Shaping a minibinder for a cyanobacterial ADP-ribose pyrophosphatase

The target is a protein from Cyanophyceae annotated as an ADP-ribose pyrophosphatase, possibly just one domain of it.

Target sequence: MTNTIALSKSLPIVQWEKFFDQFSGDNRGRHIAIEIIDSELGDQELIKNAPLLAMIYDRPDKGNSLAIEVGKDQMNYAHTVDSPTEISTAQNASGDIVAIWIADAAGRKTLVKLEA

Starting binder, 74 residues: MTKFRRKIYELIEESKLGKYSEEEKIELVRFLINKYIIQKHGRIIPKEEALKEIEEIINSDDVEEKFEEWKKSQ

Predicted structure:
Amino acid sequence: MTNTIALSKSLPIVQWEKFFDQFSGDNRGRHIAIEIIDSELGDQELIKNAPLLAMIYDRPDKGNSLAIEVGKDQMNYAHTVDSPTEISTAQNASGDIVAIWIADAAGRKTLVKLEA
Amino acid sequence: MTKFRRKIYELIEESKLGKYSEEEKIELVRFLINKYIIQKHGRIIPKEEALKEIEEIINSDDVEEKFEEWKKSQ
Repeated sequence: MTNTIALSKSLPIVQWEKFFDQFSGDNRGRHIAIEIIDSELGDQELIKNAPLLAMIYDRPDKGNSLAIEVGKDQMNYAHTVDSPTEISTAQNASGDIVAIWIADAAGRKTLVKLEA
Repeated sequence: MTKFRRKIYELIEESKLGKYSEEEKIELVRFLINKYIIQKHGRIIPKEEALKEIEEIINSDDVEEKFEEWKKSQ
């Protein structure tokens, strides 16, 4: 089976806004899970399974945040990561993104897992 | 258990929810963080504000019903 991660890379910050605009268009409707990893809160499974609507990076003059929106036709829920500092992607052998890791200024990590 | 989770656990023990089993109290901590610190606000709120809200939720009339609903949705 082809679920194995074949490539993992860090995205340059200057590419985040455009990357997520394109990623949202390419992946709308894929089901995702969201996990929060934090030394204070512990590990939390925030969303087990929901359809992706968009991921939107607002550059620093707009608030410096990454929103993860889920829902079928209308937004059902959004989670916002404030002050992201590092964003990494993982791809399978076919070049499909299967995970996105977001580190933030508070030392938290948010993992977005996408269905194969 | 983290220092923050331990504070929530102690609040649970000192409340009407102290009657739950040890395993259920650990799950109550997960429920309160997930629903009231994160999901309710669409982002993680500061922990001083979070503890205040959690204490209010623990003492509310419907907290047990909400916890049972949350367990079913997991």

The site spans target strand residues I36, Q44 to I47, Y77 to T80, D82 and R108, plus loop residues S39 to G42 and K48. All structures and binding outcomes here are predictions from modeling, not measurements. Mutations always refer to the binder, and each mutant is built on the running best, initially the starting design.

1. Problem: I38, in the binder's second helix, packs against target I36, Q44 and L46. How does I38F compare with the starting design? Solution: It probably underperforms by a wide margin, with no reliable binding pose. The rigid ring may not fit where isoleucine sits.

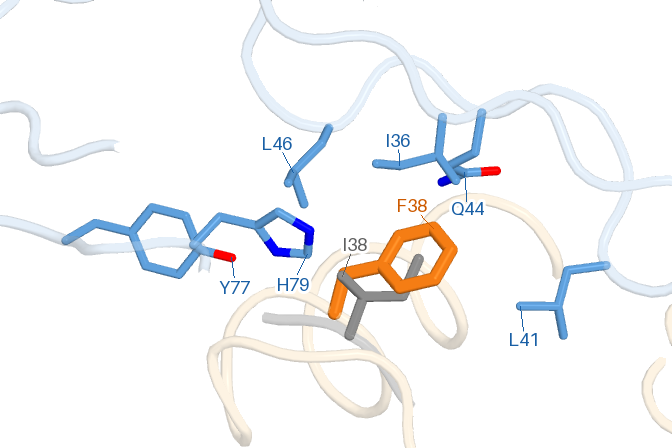
I38F near target I36, Q44 and L46, with the old side chain gray, the new one orange and target residues blue. These views use one predicted model apiece and draw its polar contacts as dashes; the text follows the consensus of the predictions, so the two can differ.

2. Problem: Binder loop residue R43 rests on target T80 and forms a salt bridge with D82. How does R43Y alter the interaction? Solution: Predicted binding is greatly diminished, and the model cannot place the binder confidently. Tyrosine lacks the positive charge that pairs with D82, a likely cause.

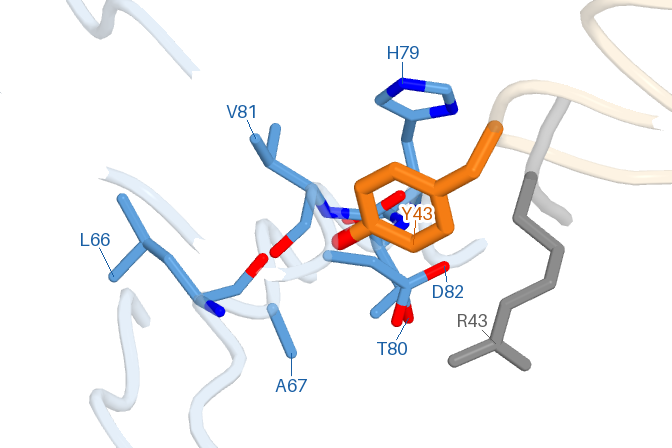
R43Y laid onto the earlier pose, near target T80 and D82.

3. Problem: Binder F4 touches target E40 and L41, Q39 touches Y77 and L46 and hydrogen-bonds to the latter's backbone, and R43 meets T80 and D82. Could F4Y, Q39V and R43H boost affinity? Solution: No, they likely reduce it sharply, leaving no dependable pose. Losing arginine's charge may contribute, but the three effects cannot be separated.

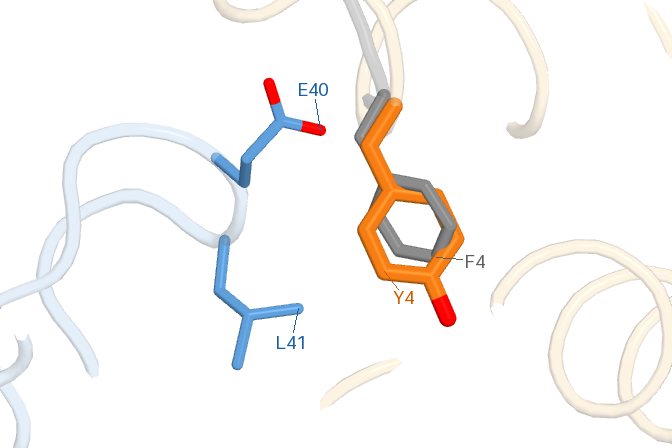
F4Y laid onto the earlier pose, near target E40 and L41.

4. Problem: K47, in the binder's third helix, forms a salt bridge with target E40. How does K47E measure up? Solution: It probably falls far short, and no convincing complex emerges. Reversing the charge presumably turns attraction into repulsion.

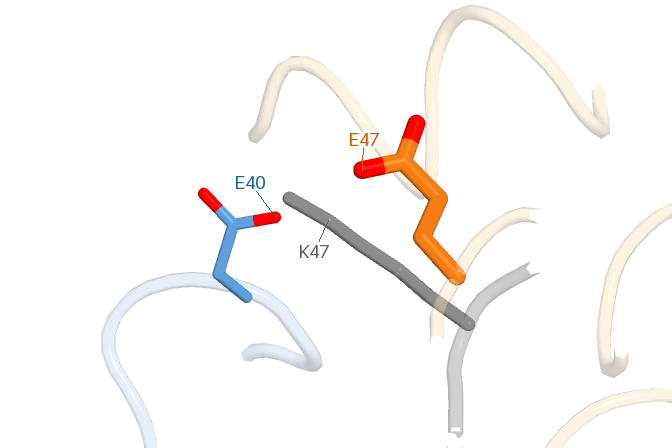
K47E laid onto the earlier pose, near target E40.

5. Problem: Binder R30, in the second helix, hydrogen-bonds to target Q44 through its own backbone. What does R30N do to the interaction? Solution: It enhances predicted binding and becomes the running best. Binder N30 hydrogen-bonds to Q44 and N34 now does too, though Q39 stops packing against target L46. A compact amide may let both asparagines engage the glutamine.

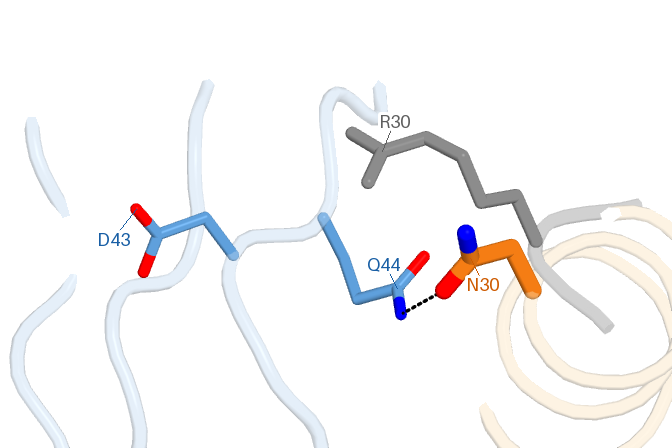
R30N near target D43 and Q44.

6. Problem: With N30 in place, binder I38 still contacts target I36, Q44 and L46. Could I38F boost affinity in this setting? Solution: No, predicted binding drops steeply, without a trustworthy pose. The change at position 30 apparently does not make room for the ring.

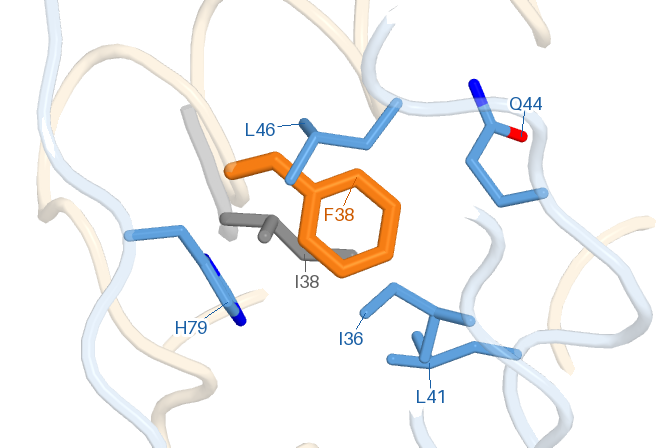
I38F near target I36, Q44 and L46.

7. Problem: Binder I38 lies against target I36, Q44 and L46, while binder loop residues H41 and I45 make no lasting contact. How do I38F, H41G and I45G fare together? Solution: They probably outperform the running best, and all three are carried forward. F38 packs against target Y77, binder I37 takes over the I36, Q44 and L46 patch, and binder G41 makes a backbone-to-backbone hydrogen bond with target T80. Hydrogen bonds from binder T2, N30 and Q39 disappear. Since I38F fails alone, one or both glycines may let the loop adjust to accommodate it.

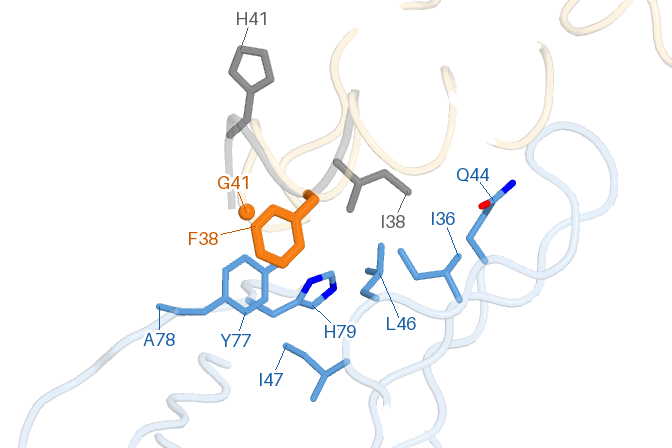
I38F and H41G near target L46, Y77 and H79.

8. Problem: Binder T2 touches target E40, R43 meets T80 and D82, and binder I44 packs against target R108. How do T2Q, R43E and I44V alter the interaction? Solution: It is predicted to weaken drastically, with no credible pose. A glutamate facing D82 is a plausible culprit, though it is not tested alone.

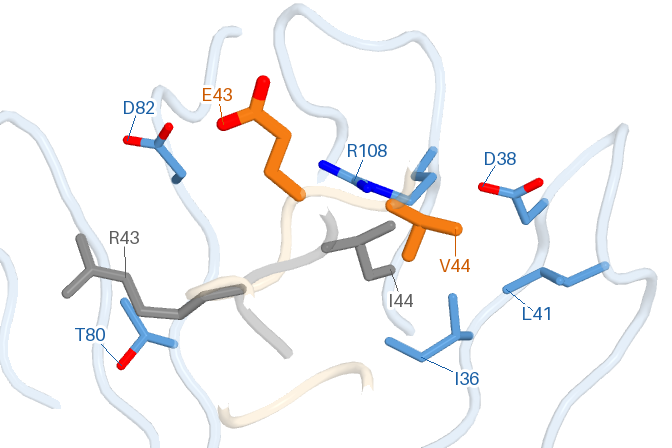
I44V and R43E near target T80, D82 and R108.

9. Problem: Binder G42 grazes target Y77, H79 and T80, I44 leans on target R108, and binder Q74 has no stable contact. Could G42A, I44W and Q74R strengthen binding? Solution: No, they likely weaken it greatly, and the binder's placement becomes uncertain. Extra bulk may crowd the loop, but no single mutation can be blamed.

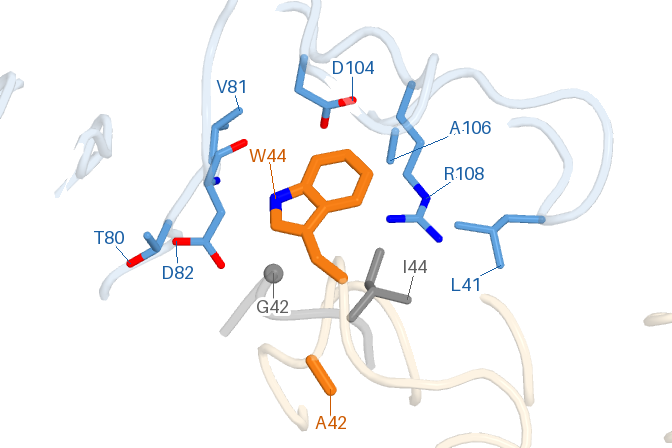
I44W and G42A laid onto the earlier pose, near target L41, T80 and R108.

10. Problem: K35, in the binder's second helix, makes no consistent target contact. How does K35Q compare? Solution: It probably matches the running best, which stays unchanged. Binder F38 gains a contact with target L46, but Q35 remains out of the interface, which likely explains the indifference.

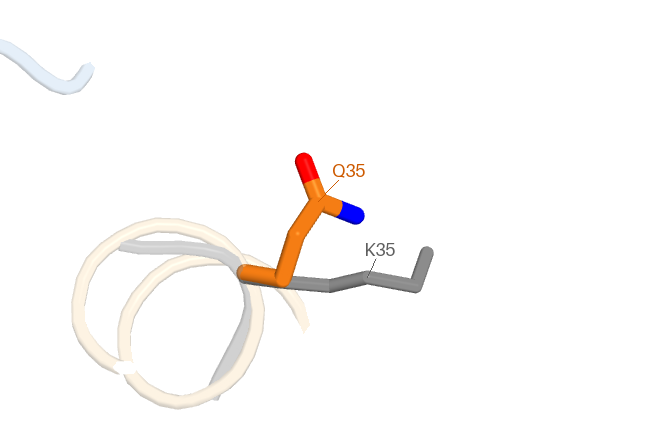
K35Q, with no target residue close enough to draw.

11. Problem: Binder F4 packs against target L41, R5 hydrogen-bonds to that leucine's backbone, and binder G42 skims target Y77, H79 and T80. What do F4Y, R5Y and G42F do? Solution: They greatly diminish predicted binding, and no reliable pose remains. Arginine's hydrogen bond or glycine's compactness may be missed, but this mutant cannot tell us which.

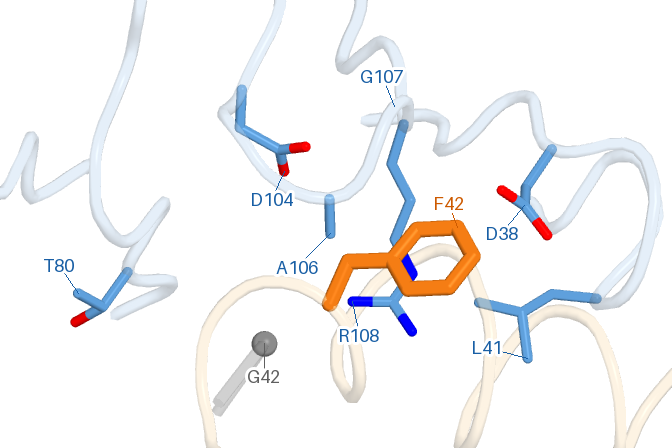
G42F laid onto the earlier pose, near target L41, T80 and R108.

12. Problem: Binder F38 packs against target Y77. Could F38W boost affinity? Solution: No, it likely reduces it. W38 touches target L46, I47 and Y77, and its backbone hydrogen-bonds to Y77. These added contacts do not explain the decline, though the larger ring may fit awkwardly.

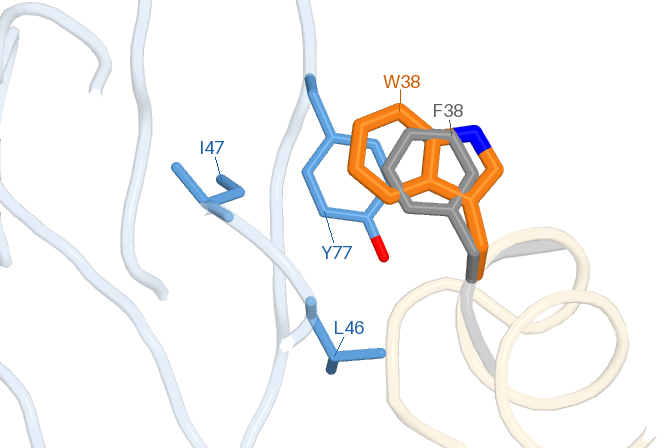
F38W near target L46, I47 and Y77.

13. Problem: Binder N30 now only brushes target Q44. How does N30A compare with the running best? Solution: It probably underperforms. A30 hydrogen-bonds to Q44 through its backbone, and binder T2, F4 and R5 gain hydrogen bonds, but the N34 bond to Q44 and the K47 salt bridge to target E40 vanish. Asparagine may help indirectly, since neither arginine nor alanine here supports that N34 bond.

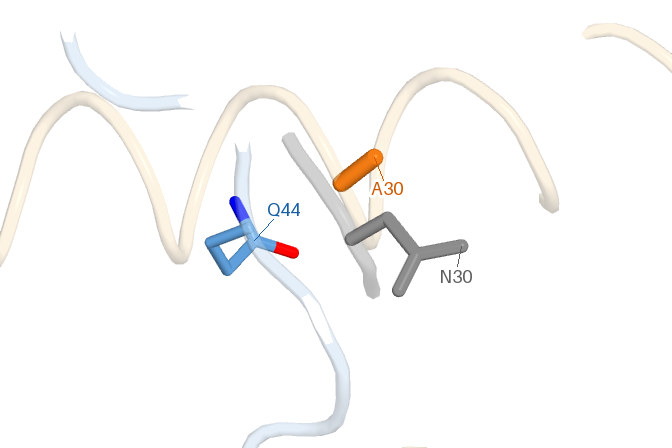
N30A near target Q44.

14. Problem: Binder I33 contacts target L41 and Q44, F38 contacts Y77, and R43 meets T80 and D82. How do I33M, F38Y and R43A alter the interaction? Solution: Predicted binding is greatly diminished, and the pose shifts. M33 keeps only L41, and A43 just grazes target A106. Y38 moves onto target I36, L41, Q44 and L46, hydrogen-bonding to the backbone of target L41 and G42, while binder N34 loses both its hydrogen bonds. New bonds apparently cannot offset the lost anchors, though the blame cannot be assigned to one mutation.

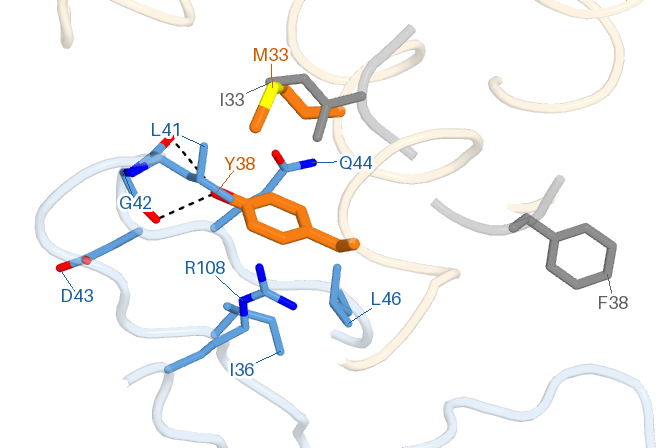
F38Y and I33M near target I36, L41, Q44 and L46, with the old binder laid onto the new pose.

15. Problem: Binder K47 both packs against target E40 and forms a salt bridge with it. Could K47R strengthen binding? Solution: No, it likely weakens it. R47 keeps the salt bridge but not the packing, and binder N34 loses its bond to target Q44, despite new contacts from binder T2 and F38. Side-chain shape seems to matter as well as charge.

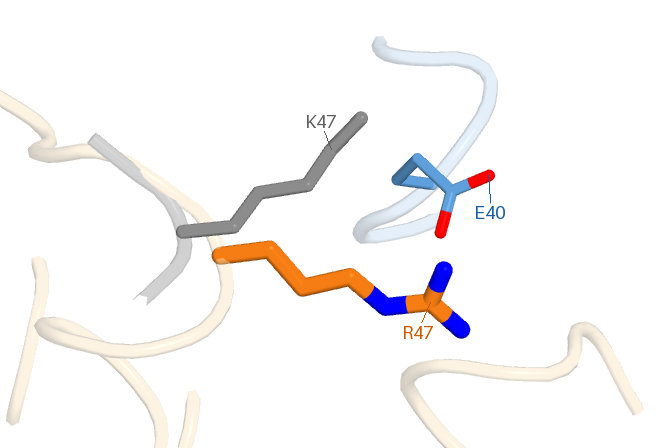
K47R near target E40.

16. Problem: Binder N34 hydrogen-bonds to target Q44 and the E45 backbone, G41 bonds to the target's T80 backbone, and I44 touches target R108. How do N34Y, G41L and I44V compare? Solution: They probably underperform badly. Y34 trades both hydrogen bonds for packing against target L46. The new leucine keeps the T80 bond and adds Y77, while V44 touches target L41 and R108. Losing the asparagine's bonds is a plausible cause, but it is not isolated.

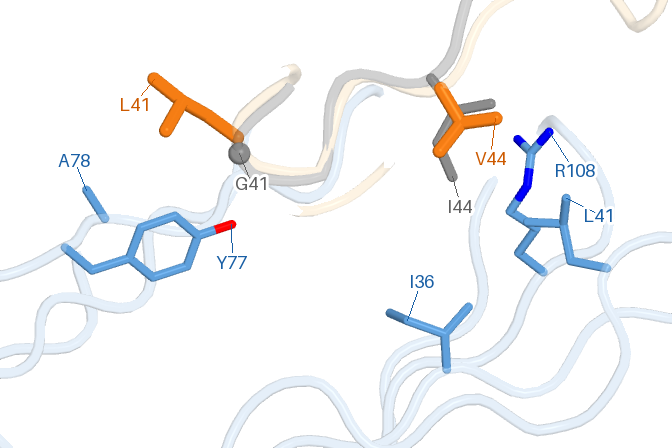
G41L and I44V near target L41, Y77 and R108.

17. Problem: Binder I37 packs against target I36, Q44 and L46. What does I37M do to the interaction? Solution: It is predicted to weaken greatly. M37 keeps all three contacts and adds target L41, so the contacts alone offer no explanation. Branched isoleucine may simply fit more snugly than flexible methionine.

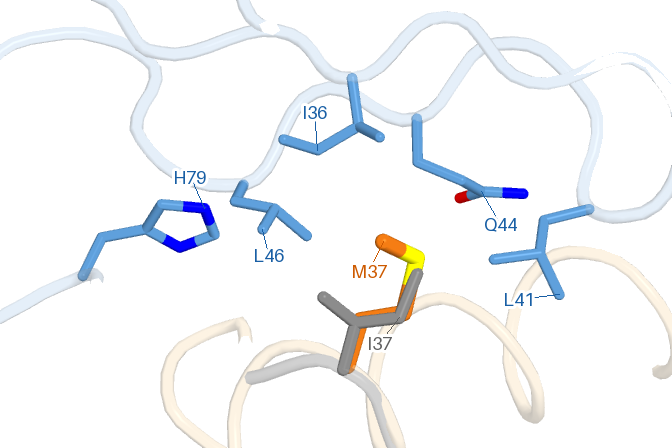
I37M near target I36, L41, Q44 and L46.

The overall best is mutant 7, carrying R30N, I38F, H41G and I45G. It is predicted to bind far better than the starting design, with a confidently modeled interface.

Final binder: MTKFRRKIYELIEESKLGKYSEEEKIELVNFLINKYIFQKGGRIGPKEEALKEIEEIINSDDVEEKFEEWKKSQ

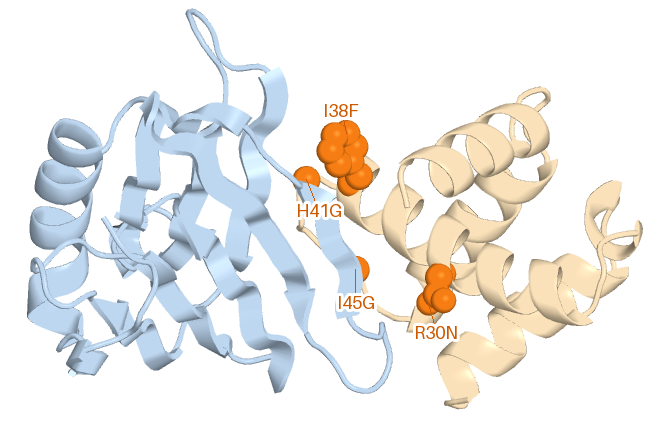
The final complex, with the target pale blue, the binder pale orange and side chains that differ from the start as orange spheres.

So what does this target want? The predictions favor a hydrophobic center: isoleucine at binder position 37 against target I36, Q44 and L46, and phenylalanine at 38 against Y77. That ring is tolerated only alongside the glycines at 41 and 45, tested as a pair, with binder G41 bonding to the target's T80 backbone. Binder F4 and I33 cover target L41, and binder I44 rests on R108.

Around this center, the models favor arginine at binder 43 for target D82, lysine at 47 for E40, and asparagines at 30 and 34, the latter bonding to target Q44 and the E45 backbone. They argue against removing either positive charge, swapping that lysine for arginine, or placing methionine at 37 or tryptophan at 38. More contacts alone do not bring better predicted binding.